The target was ribosomal protein S18-alanine N-acetyltransferase from Terriglobus.

Target sequence: MIVRPASAADTDDVLAMIRAVPDLPQWGREALAVTTFGVRSAGAPVRRLLVAEDGGKLAGFVQFVVLLDEAELEGMAVQRACRGQGVGRLLLQHAVEIVRADGATRFHLEVRRSNEAALQLYRSAGFVEVGARRSYYAQPVEDALLLQLSLAKNG

Starting minibinder, 66 residues: DAMFDILPRFMPRLVDRANLDDPENRRLRAEFERLMREFQETGDEEALDRALEVYPEFLERVEAQE

A model of the two together, with the target as the first chain:
């Protein structure tokens, strides 16, 4: 199992995983690219996409963004056949290391209140609940929990 | 454009950390919000560029006051 930056060749497989998980933002092809806004300037956000692969087949992905001292996990998914094998943990570990190396001191995410598997994963990585958004998810309607991981204070 | 779905998610977190009794912090927040509205309403890329300059200035003040 290897975690690496996505390339253009991965885009169709990542889109397929997104479409299989309605709770994820339903991004189009353009939104999946790693982006820097124009000429990179101080304060510009950087969006990154990592994939987990095994023998050339994608097992999962994580997309996140860093803006100075803040970061946000925008989406993560693991192929159904690959669940329960630590793929989500491996993706999250790589994302945290990049976020820390980029200088962020806070890493944020939202998760469906009833998603016990994801909550267990995030809590084991040190994320703690800092709030909720009422009726954030649909089908069924459900609150989101807001989680945060604190990192090194001075980068 | 990915930038104007990202910046609005981050600014409220910075505002929540800020000492808003400081009038310069209120000015920087107001200026950021005005620039983002201008960008959203008109597509003016210069307003977005200026908002990206305001954010790190505000962050520096917030960190100094924490």
């Amino acid at each position: 199992m290897i975690v690496r930056p996505a390339s253009a060749a991965d885009t169709d497989d990542v889109l397929a995983m997104i479409r299989a998980v309605p709770d994820l933002p339903q991004w189009g092809r353009e939104a999946l690219a790693v982006t820097t806004f124009g000429v990179r300037s101080a304060g510009a956000p950087v969006r990154r996409l990592l994939v987990a692969e095994d023998g050339g087949k994608l097992a999962g992905f994580v997309q996140f963004v860093v803006l100075l001292d803040e970061a946000e996990l925008e989406g993560m998914a693991v192929q159904r056949a690959c669940r329960g094998q630590g793929v989500g943990r491996l993706l999250l570990q790589h994302a945290v290391e990049i976020v820390r190396a980029d200088g962020a001191t806070r890493f944020h995410l939202e998760v469906r209140r009833s998603n016990e598997a994801a909550l267990q994963l995030y809590r084991s990585a040190g994320f703690v609940e800092v709030g909720a958004r009422r009726s954030y998810y649909a089908q069924p309607v459900e609150d989101a929990l807001l989680l945060q991981l604190s990192l090194a204070k001075n980068g | 454009d990915a930038m104007f779905d990202i910046l609005p998610r981050f600014m409220p977190r910075l505002v929540d950390r800020a000492n808003l009794d400081d009038p310069e912090n209120r000015r920087l927040r107001a200026e950021f919000e005005r620039l983002m509205r201008e960008f959203q309403e008109t597509g003016d890329e210069e307003a977005l560029d200026r908002a990206l300059e305001v954010y790190p200035e505000f962050l520096e003040r917030v960190e100094a006051q924490e």

All structures and binding effects described here were predicted by computation, and none was observed in an experiment.

## Round 1: Four positions in helix 3

The binder received Glu45Arg, Leu48Asp, Leu52Ile and Tyr55Lys together, and predicted affinity fell sharply. In the starting design, Tyr55 lay against target Leu67 and Leu68, Leu52 grazed the target loop from Ala42 to Pro45, and the other two residues made no lasting contact. The variant could not be placed reliably on the target. Charges in place of Tyr55 and Leu48 may have spoiled a nonpolar contact or the binder's own packing, but the effects could not be separated. The starting design remained the parent, the best design so far and the basis for the next round.

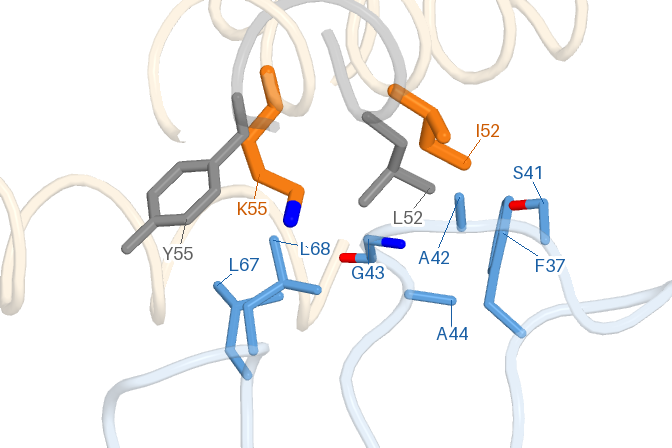
Tyr55Lys and Leu52Ile are overlaid on the parent's pose, with old side chains in gray, new ones in orange and target residues, including Gly43, Leu67 and Leu68, in blue. Dashes in these pictures mark polar contacts in a single prediction; the discussion ignores those that don't recur across predictions.

## Round 2: Positions 5, 33, 41 and 52

Combining Asp5Ser, Glu33Arg, Glu41Gln and Leu52His made predicted binding much weaker, and the parent was kept. Serine could not reproduce the salt bridge from Asp5, in helix 1, to target Arg47, while histidine put a polar ring at the edge of the interface. Glu33 and Glu41, in helix 2, had no stable partners on the target. With four replacements and no dependable model of the complex, the cause stayed unresolved.

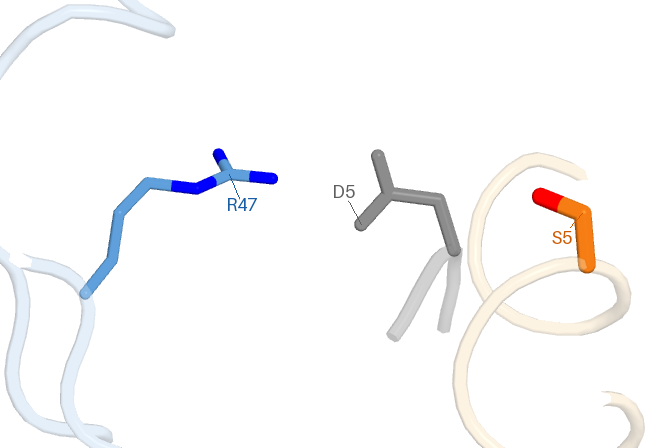
Asp5Ser is superimposed on the parent's pose beside target Arg47.

## Round 3: Position 56

Pro56Val raised predicted affinity. The proline, in helix 3, had rested on target Gly43. Valine only brushed target Leu68, and binder Leu52 now met Gly43. Since valine itself added little contact, the gain may have come from the helix: proline lacks the backbone NH needed for helical hydrogen bonding, and its removal could have let helix 3 settle better. This variant became the parent.

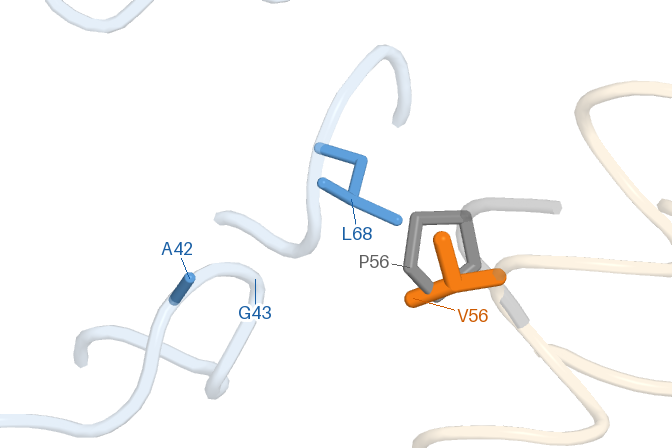
Pro56Val is shown with target Ala42, Gly43 and Leu68.

## Round 4: Position 3

With Met3His, predicted binding was far weaker, so methionine stayed. Near the start of helix 1, Met3 had pressed against target Pro45, whereas the histidine variant yielded no convincing bound arrangement. A flexible, nonpolar side chain probably fitted the proline ring better than a rigid, polar imidazole did.

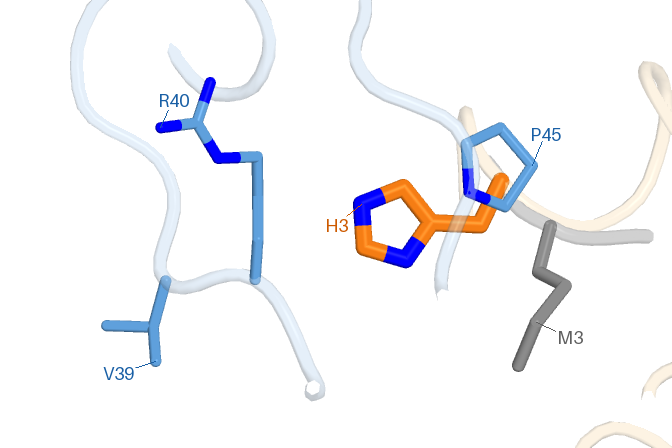
Met3His appears near target Val39, Arg40 and Pro45.

## Round 5: Asparagine at position 7

Leu7Asn caused a large fall in predicted affinity and was discarded. From helix 1, Leu7 had made a hydrophobic contact with target Leu67. The variant's position on the target was uncertain, but a short amide would be expected to cover Leu67 poorly and to pay a penalty for leaving water.

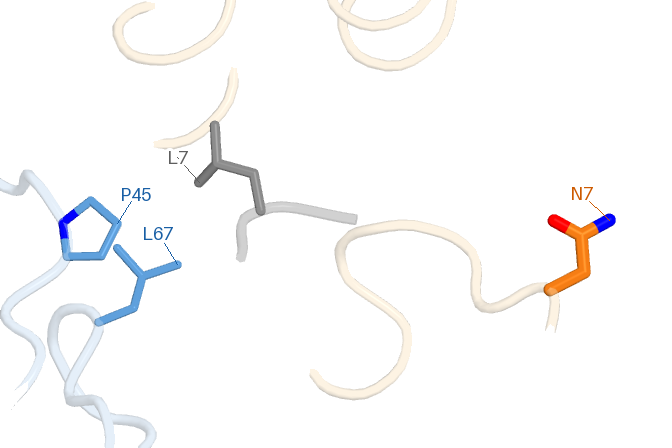
Leu7Asn is laid onto the parent's pose next to target Pro45 and Leu67.

## Round 6: Position 17

The replacement Arg17Ile greatly weakened predicted binding, and arginine was retained. Farther along helix 1, Arg17 had formed salt bridges with target Asp69 and Glu70 while lying against the similarly charged target Arg106. No trustworthy complex emerged with isoleucine, which has neither the reach nor the charge to pair with those acids. Their attraction apparently outweighed any repulsion from Arg106.

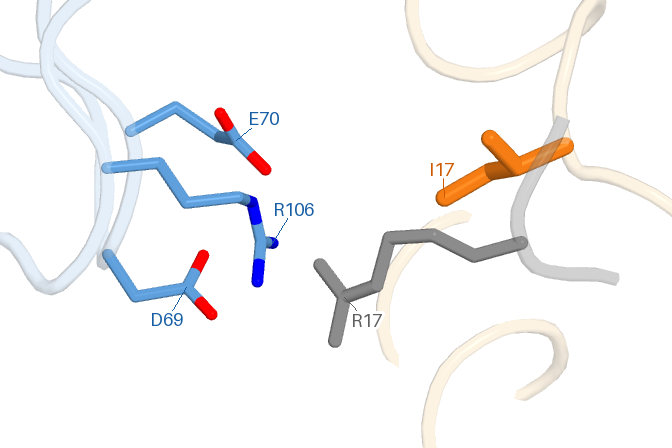
Arg17Ile is drawn with target Asp69, Glu70 and Arg106.

## Round 7: Lysine at position 7

Leu7Lys lowered predicted affinity steeply and left the parent unchanged. The leucine had touched target Leu67, and without it the binder again had no well-defined placement. Lysine offers more hydrocarbon than asparagine but ends in a charge. That both fared badly suggested a need for a nonpolar side chain here, whether for the target contact or for the binder's fold.

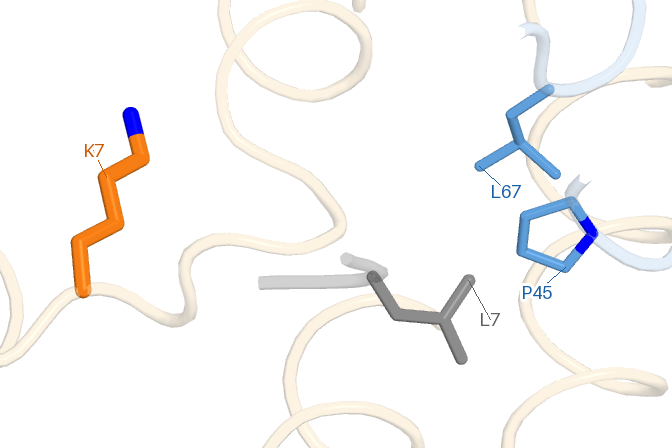
Leu7Lys is overlaid on the parent's pose with target Pro45 and Leu67.

## Round 8: Position 9

After Arg9Trp, predicted binding was much weaker, and the variant was set aside. Arg9, in helix 1, had lain along target Glu72 and formed salt bridges with it and with Glu74, despite the nearby positive charge of target Arg47. The tryptophan complex could not be modelled with confidence. A bulky, neutral ring was probably a poor match for this acidic stretch of strand.

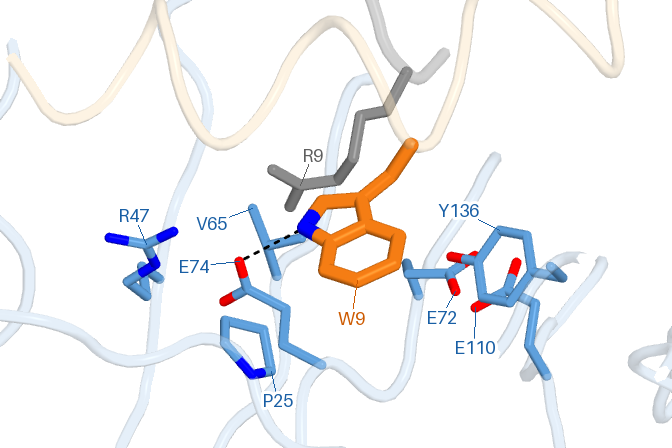
Arg9Trp is shown among target residues including Arg47, Glu72, Glu74 and Glu110.

## Round 9: Tryptophan at position 59

Leu59Trp produced a large rise in predicted affinity. Leu59, in helix 3, had sat against the target loop residues Leu68 and Asp69. Tryptophan kept both contacts and added a hydrogen bond to Asp69. The indole seemed well suited to this mixed site, offering a broad face for the leucine and an NH donor for its neighbour. Trp59 joined Val56 in the new parent.

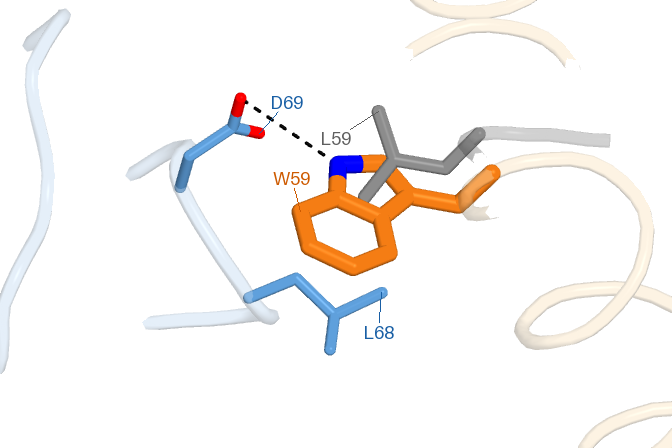
Leu59Trp is seen beside target Leu68 and Asp69.

## Round 10: Positions 1, 10, 13 and 45

When Asp1Glu, Phe10Ala, Arg13His and Glu45His were introduced together, predicted affinity dropped far below that of the parent, which was kept. Phe10, in helix 1, had covered target Val65, Leu67, Glu70, Ala71 and Glu72, whereas alanine reached only Glu70. Arg13 had paired with target Glu72 and Glu110 and leaned on His108, but histidine lay against target Arg106 instead. Glu1 made only glancing contacts, and His45 none that persisted.

The binder also shifted, parting its Asp5 from target Arg47 and its Ile6 from target Pro45. Loss of the aromatic ring and the arginine's salt bridges was the likeliest explanation, although neither was tested alone.

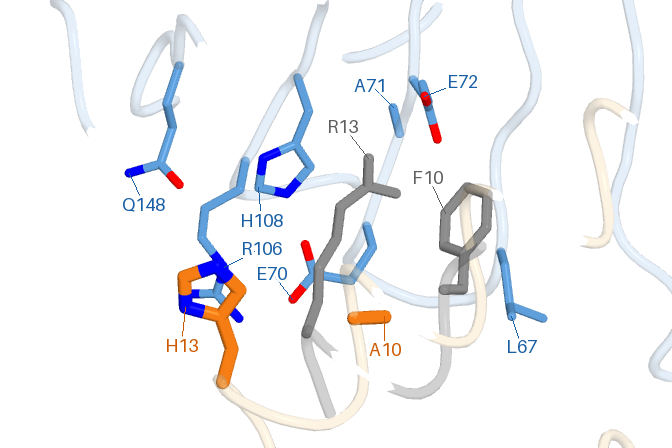
Phe10Ala and Arg13His are shown with target residues including Leu67, Glu70, Glu72, Arg106 and His108.

## Round 11: Isoleucine at position 56

Val56Ile left predicted affinity essentially unchanged, and the parent kept valine. Valine had skimmed target Gly43 and Leu68, while the larger isoleucine made firmer contact with Gly43. The similar results fitted the idea that removing proline had mattered more than touching this glycine.

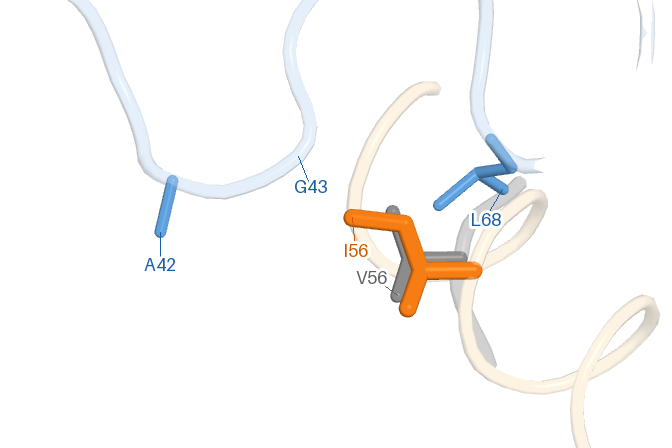
Val56Ile appears with target Ala42, Gly43 and Leu68.

## Round 12: Glutamate at position 2

Ala2Glu made no appreciable difference to predicted binding and was not adopted in this round. At the beginning of helix 1, alanine and glutamate alike only grazed target Arg47, so the added negative charge produced no salt bridge. A new packing contact between binder Arg13 and target Glu72 brought no evident benefit.

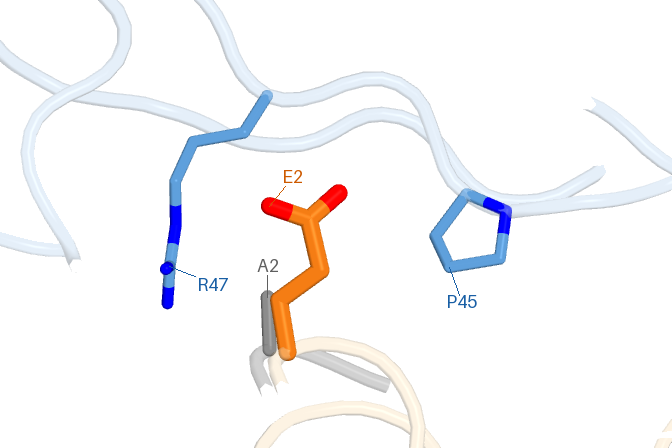
Ala2Glu is drawn near target Pro45 and Arg47.

## Round 13: Position 6

Ile6Met weakened predicted binding, so isoleucine remained. Ile6, in helix 1, had fitted against target Pro45, Arg47 and Val65, and methionine exchanged the Arg47 contact for one with target Phe37. Binder Ala2 and Met3 also reached Phe37, but Asp5 lost its salt bridge to target Arg47 and Phe10 lost touch with target Ala71. The branched isoleucine may have seated the helix in a way that the new contacts could not make up for.

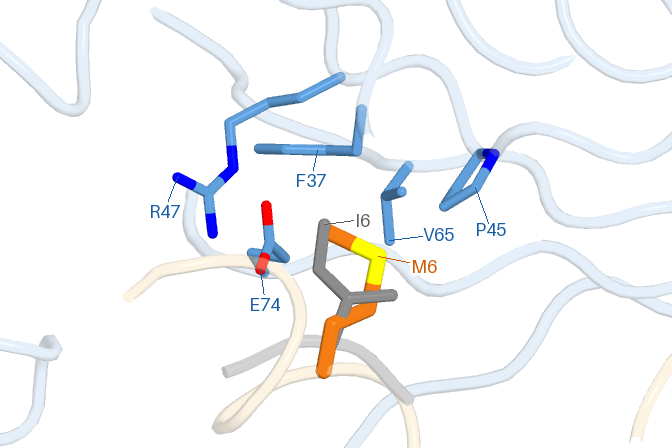
Ile6Met is shown with target Phe37, Pro45, Arg47, Val65 and Glu74.

## Round 14: Position 5

With Asp5Glu, predicted affinity held about level, and the parent stood. Both acids formed a salt bridge with target Arg47. The longer glutamate also avoided a close approach to the like charge of target Glu74, but that relief was apparently worth little.

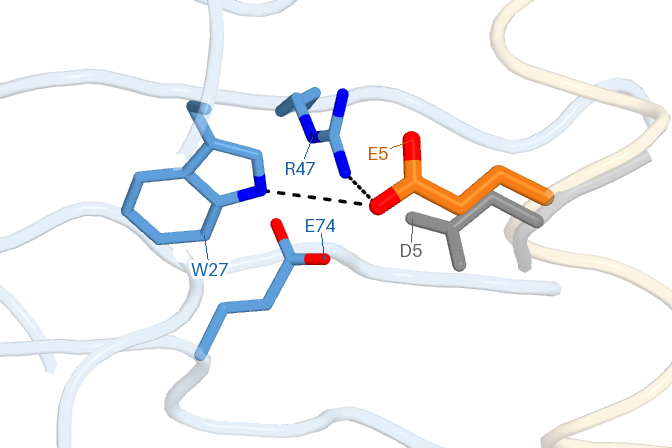
Asp5Glu is seen with target Trp27, Arg47 and Glu74.

## Round 15: Positions 2, 5, 56 and 63

The combination of Ala2Glu, Asp5Arg, Val56Ile and Glu63Lys strengthened predicted binding. Glu2 now formed a salt bridge with target Arg47 and lay against target Ala31 and Phe37. Arg5 had no steady partner, so position 5 gave up both its bridge to Arg47 and its unfavorable proximity to target Glu74. In helix 3, Ile56 met target Gly43, and Lys63 turned a like-charge encounter with target Asp69 into a salt bridge. Elsewhere, binder Met3 and Ile6 gained contact with target Phe37, and Arg9 traded target Glu74 for Glu110.

Ala2Glu and Val56Ile had each been neutral alone, which pointed to one or both charge reversals, or to cooperation among the replacements. None could be credited individually, and all four passed into the new parent.

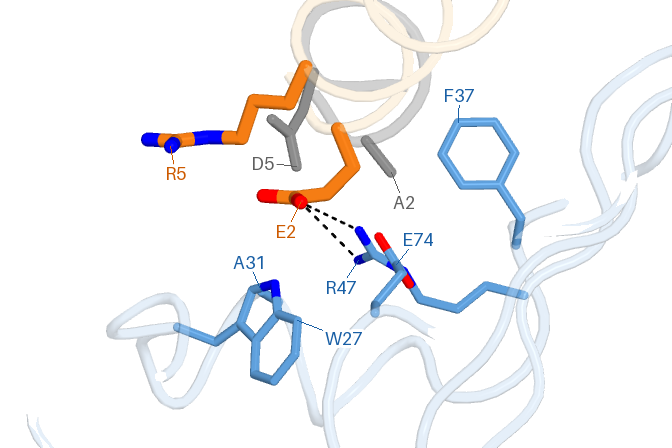
Ala2Glu and Asp5Arg are drawn with target Trp27, Ala31, Phe37, Arg47 and Glu74.

## Round 16: Positions 7, 10, 13 and 52

A variant carrying Leu7Ser, Phe10Leu, Arg13Trp and Leu52Val had far lower predicted affinity and was dropped. In the parent, Leu7 lightly touched target Pro45 and Leu67, Phe10 covered its patch between target Val65 and Glu72, Arg13 engaged target Glu72 and His108, and Leu52 rested on target Ala44. No reliable arrangement was found for the variant. Serine echoed the earlier polar replacements at position 7, but losing the ring at 10 or the charge at 13 could also have been responsible.

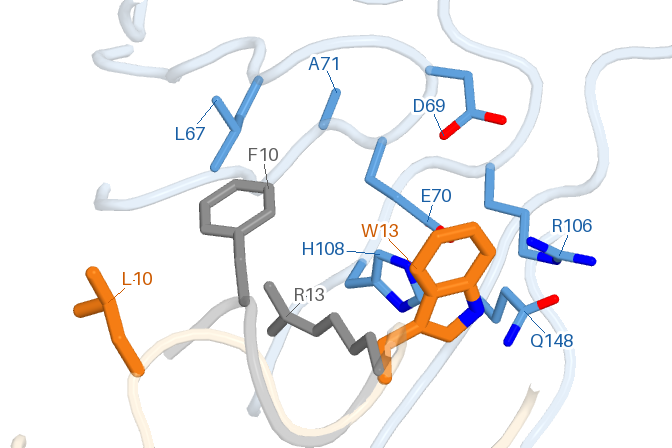
Phe10Leu and Arg13Trp are superimposed on the parent's pose near target Leu67, Glu70, Ala71, Arg106 and His108.

## Round 17: Glutamine at position 2

Glu2Gln left predicted binding much as it was, and glutamate was retained. Glutamine preserved the contacts with target Ala31 and Phe37 and made a hydrogen bond to target Arg47 in place of the salt bridge. A negative charge at this position therefore seemed dispensable.

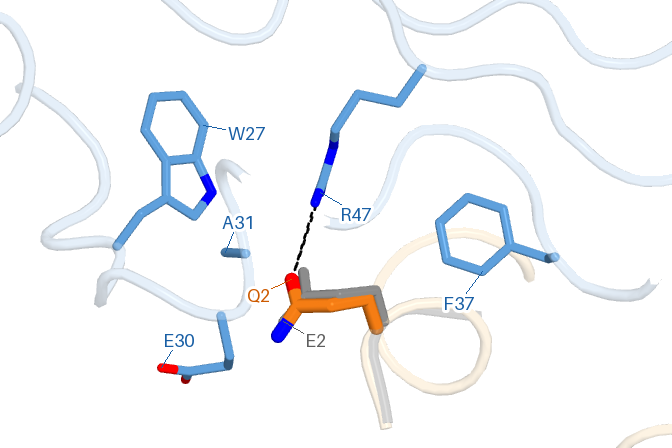
Glu2Gln appears among target residues including Ala31, Phe37 and Arg47.

## Round 18: Lysine at position 59

Trp59Lys sharply reduced predicted affinity, so tryptophan stayed. Lysine still touched target Leu68 and formed salt bridges with target Asp69 and Glu70, but lost the ring's packing and hydrogen bond with Asp69. Salt bridges near solvent often yield little net energy, because both partners must shed water. Taken with the leucine comparison, the result suggested that this site favored a broad ring over a complementary charge.

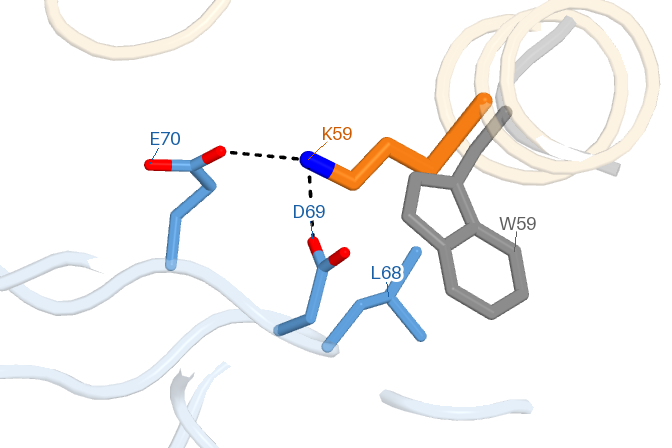
Trp59Lys is shown beside target Leu68, Asp69 and Glu70.

## Round 19: Position 21

Asp21Ser had little effect on predicted affinity and was not carried forward. Neither side chain made a lasting target contact from this binder loop, which probably explained the tolerance. Binder Met3 lost its contact with target Phe37 at no apparent cost.

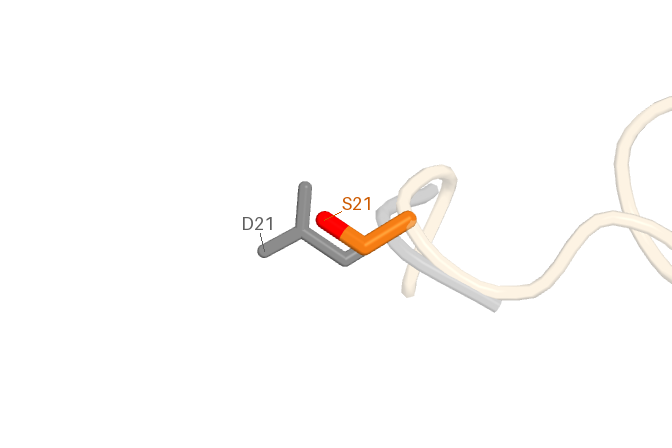
Asp21Ser is shown with no target residue near enough to be drawn.

## The resulting design and the target's preferences

The best design was the variant from round 15, whose predicted binding was far stronger than that of the starting design and whose interface was modelled with confidence. Relative to the start, it carried Ala2Glu, Asp5Arg, Pro56Ile, Leu59Trp and Glu63Lys.

Final sequence: DEMFRILPRFMPRLVDRANLDDPENRRLRAEFERLMREFQETGDEEALDRALEVYIEFWERVKAQE

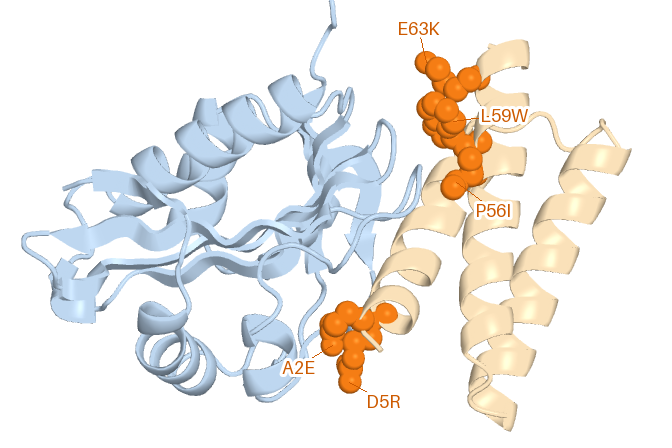
The whole final complex is shown with the target in pale blue, the binder in pale orange and the side chains that differ from the start as orange spheres.

The predictions favored an interface carried by binder helices 1 and 3. Helix 1 did best with nonpolar Met3, Ile6 and Leu7 facing the target surface formed by Phe37, Pro45, Val65 and Leu67, and with the ring of Phe10 spanning the adjoining strands. Arginines at 9, 13 and 17 complemented target Asp69, Glu70, Glu72 and Glu110. Single replacements supported the choices at 3, 6, 7, 9 and 17, while those at 10 and 13 rested on contacts and combined replacements.

In helix 3, the predictions most clearly favored tryptophan at 59, against target Leu68 and Asp69, along with valine or isoleucine at 56. Tyr55 beside the target's leucines and Lys63 beside its Asp69 were chemically plausible choices, though neither was tested alone. Elsewhere in the binder, positions 2, 5 and 21 allowed some variation.

The predictions disfavored polar side chains at 3 and 7, methionine at 6, proline at 56, hydrophobic replacements for the arginines at 9 and 17, and giving up the ring at 59 for a charge, even one that formed new salt bridges.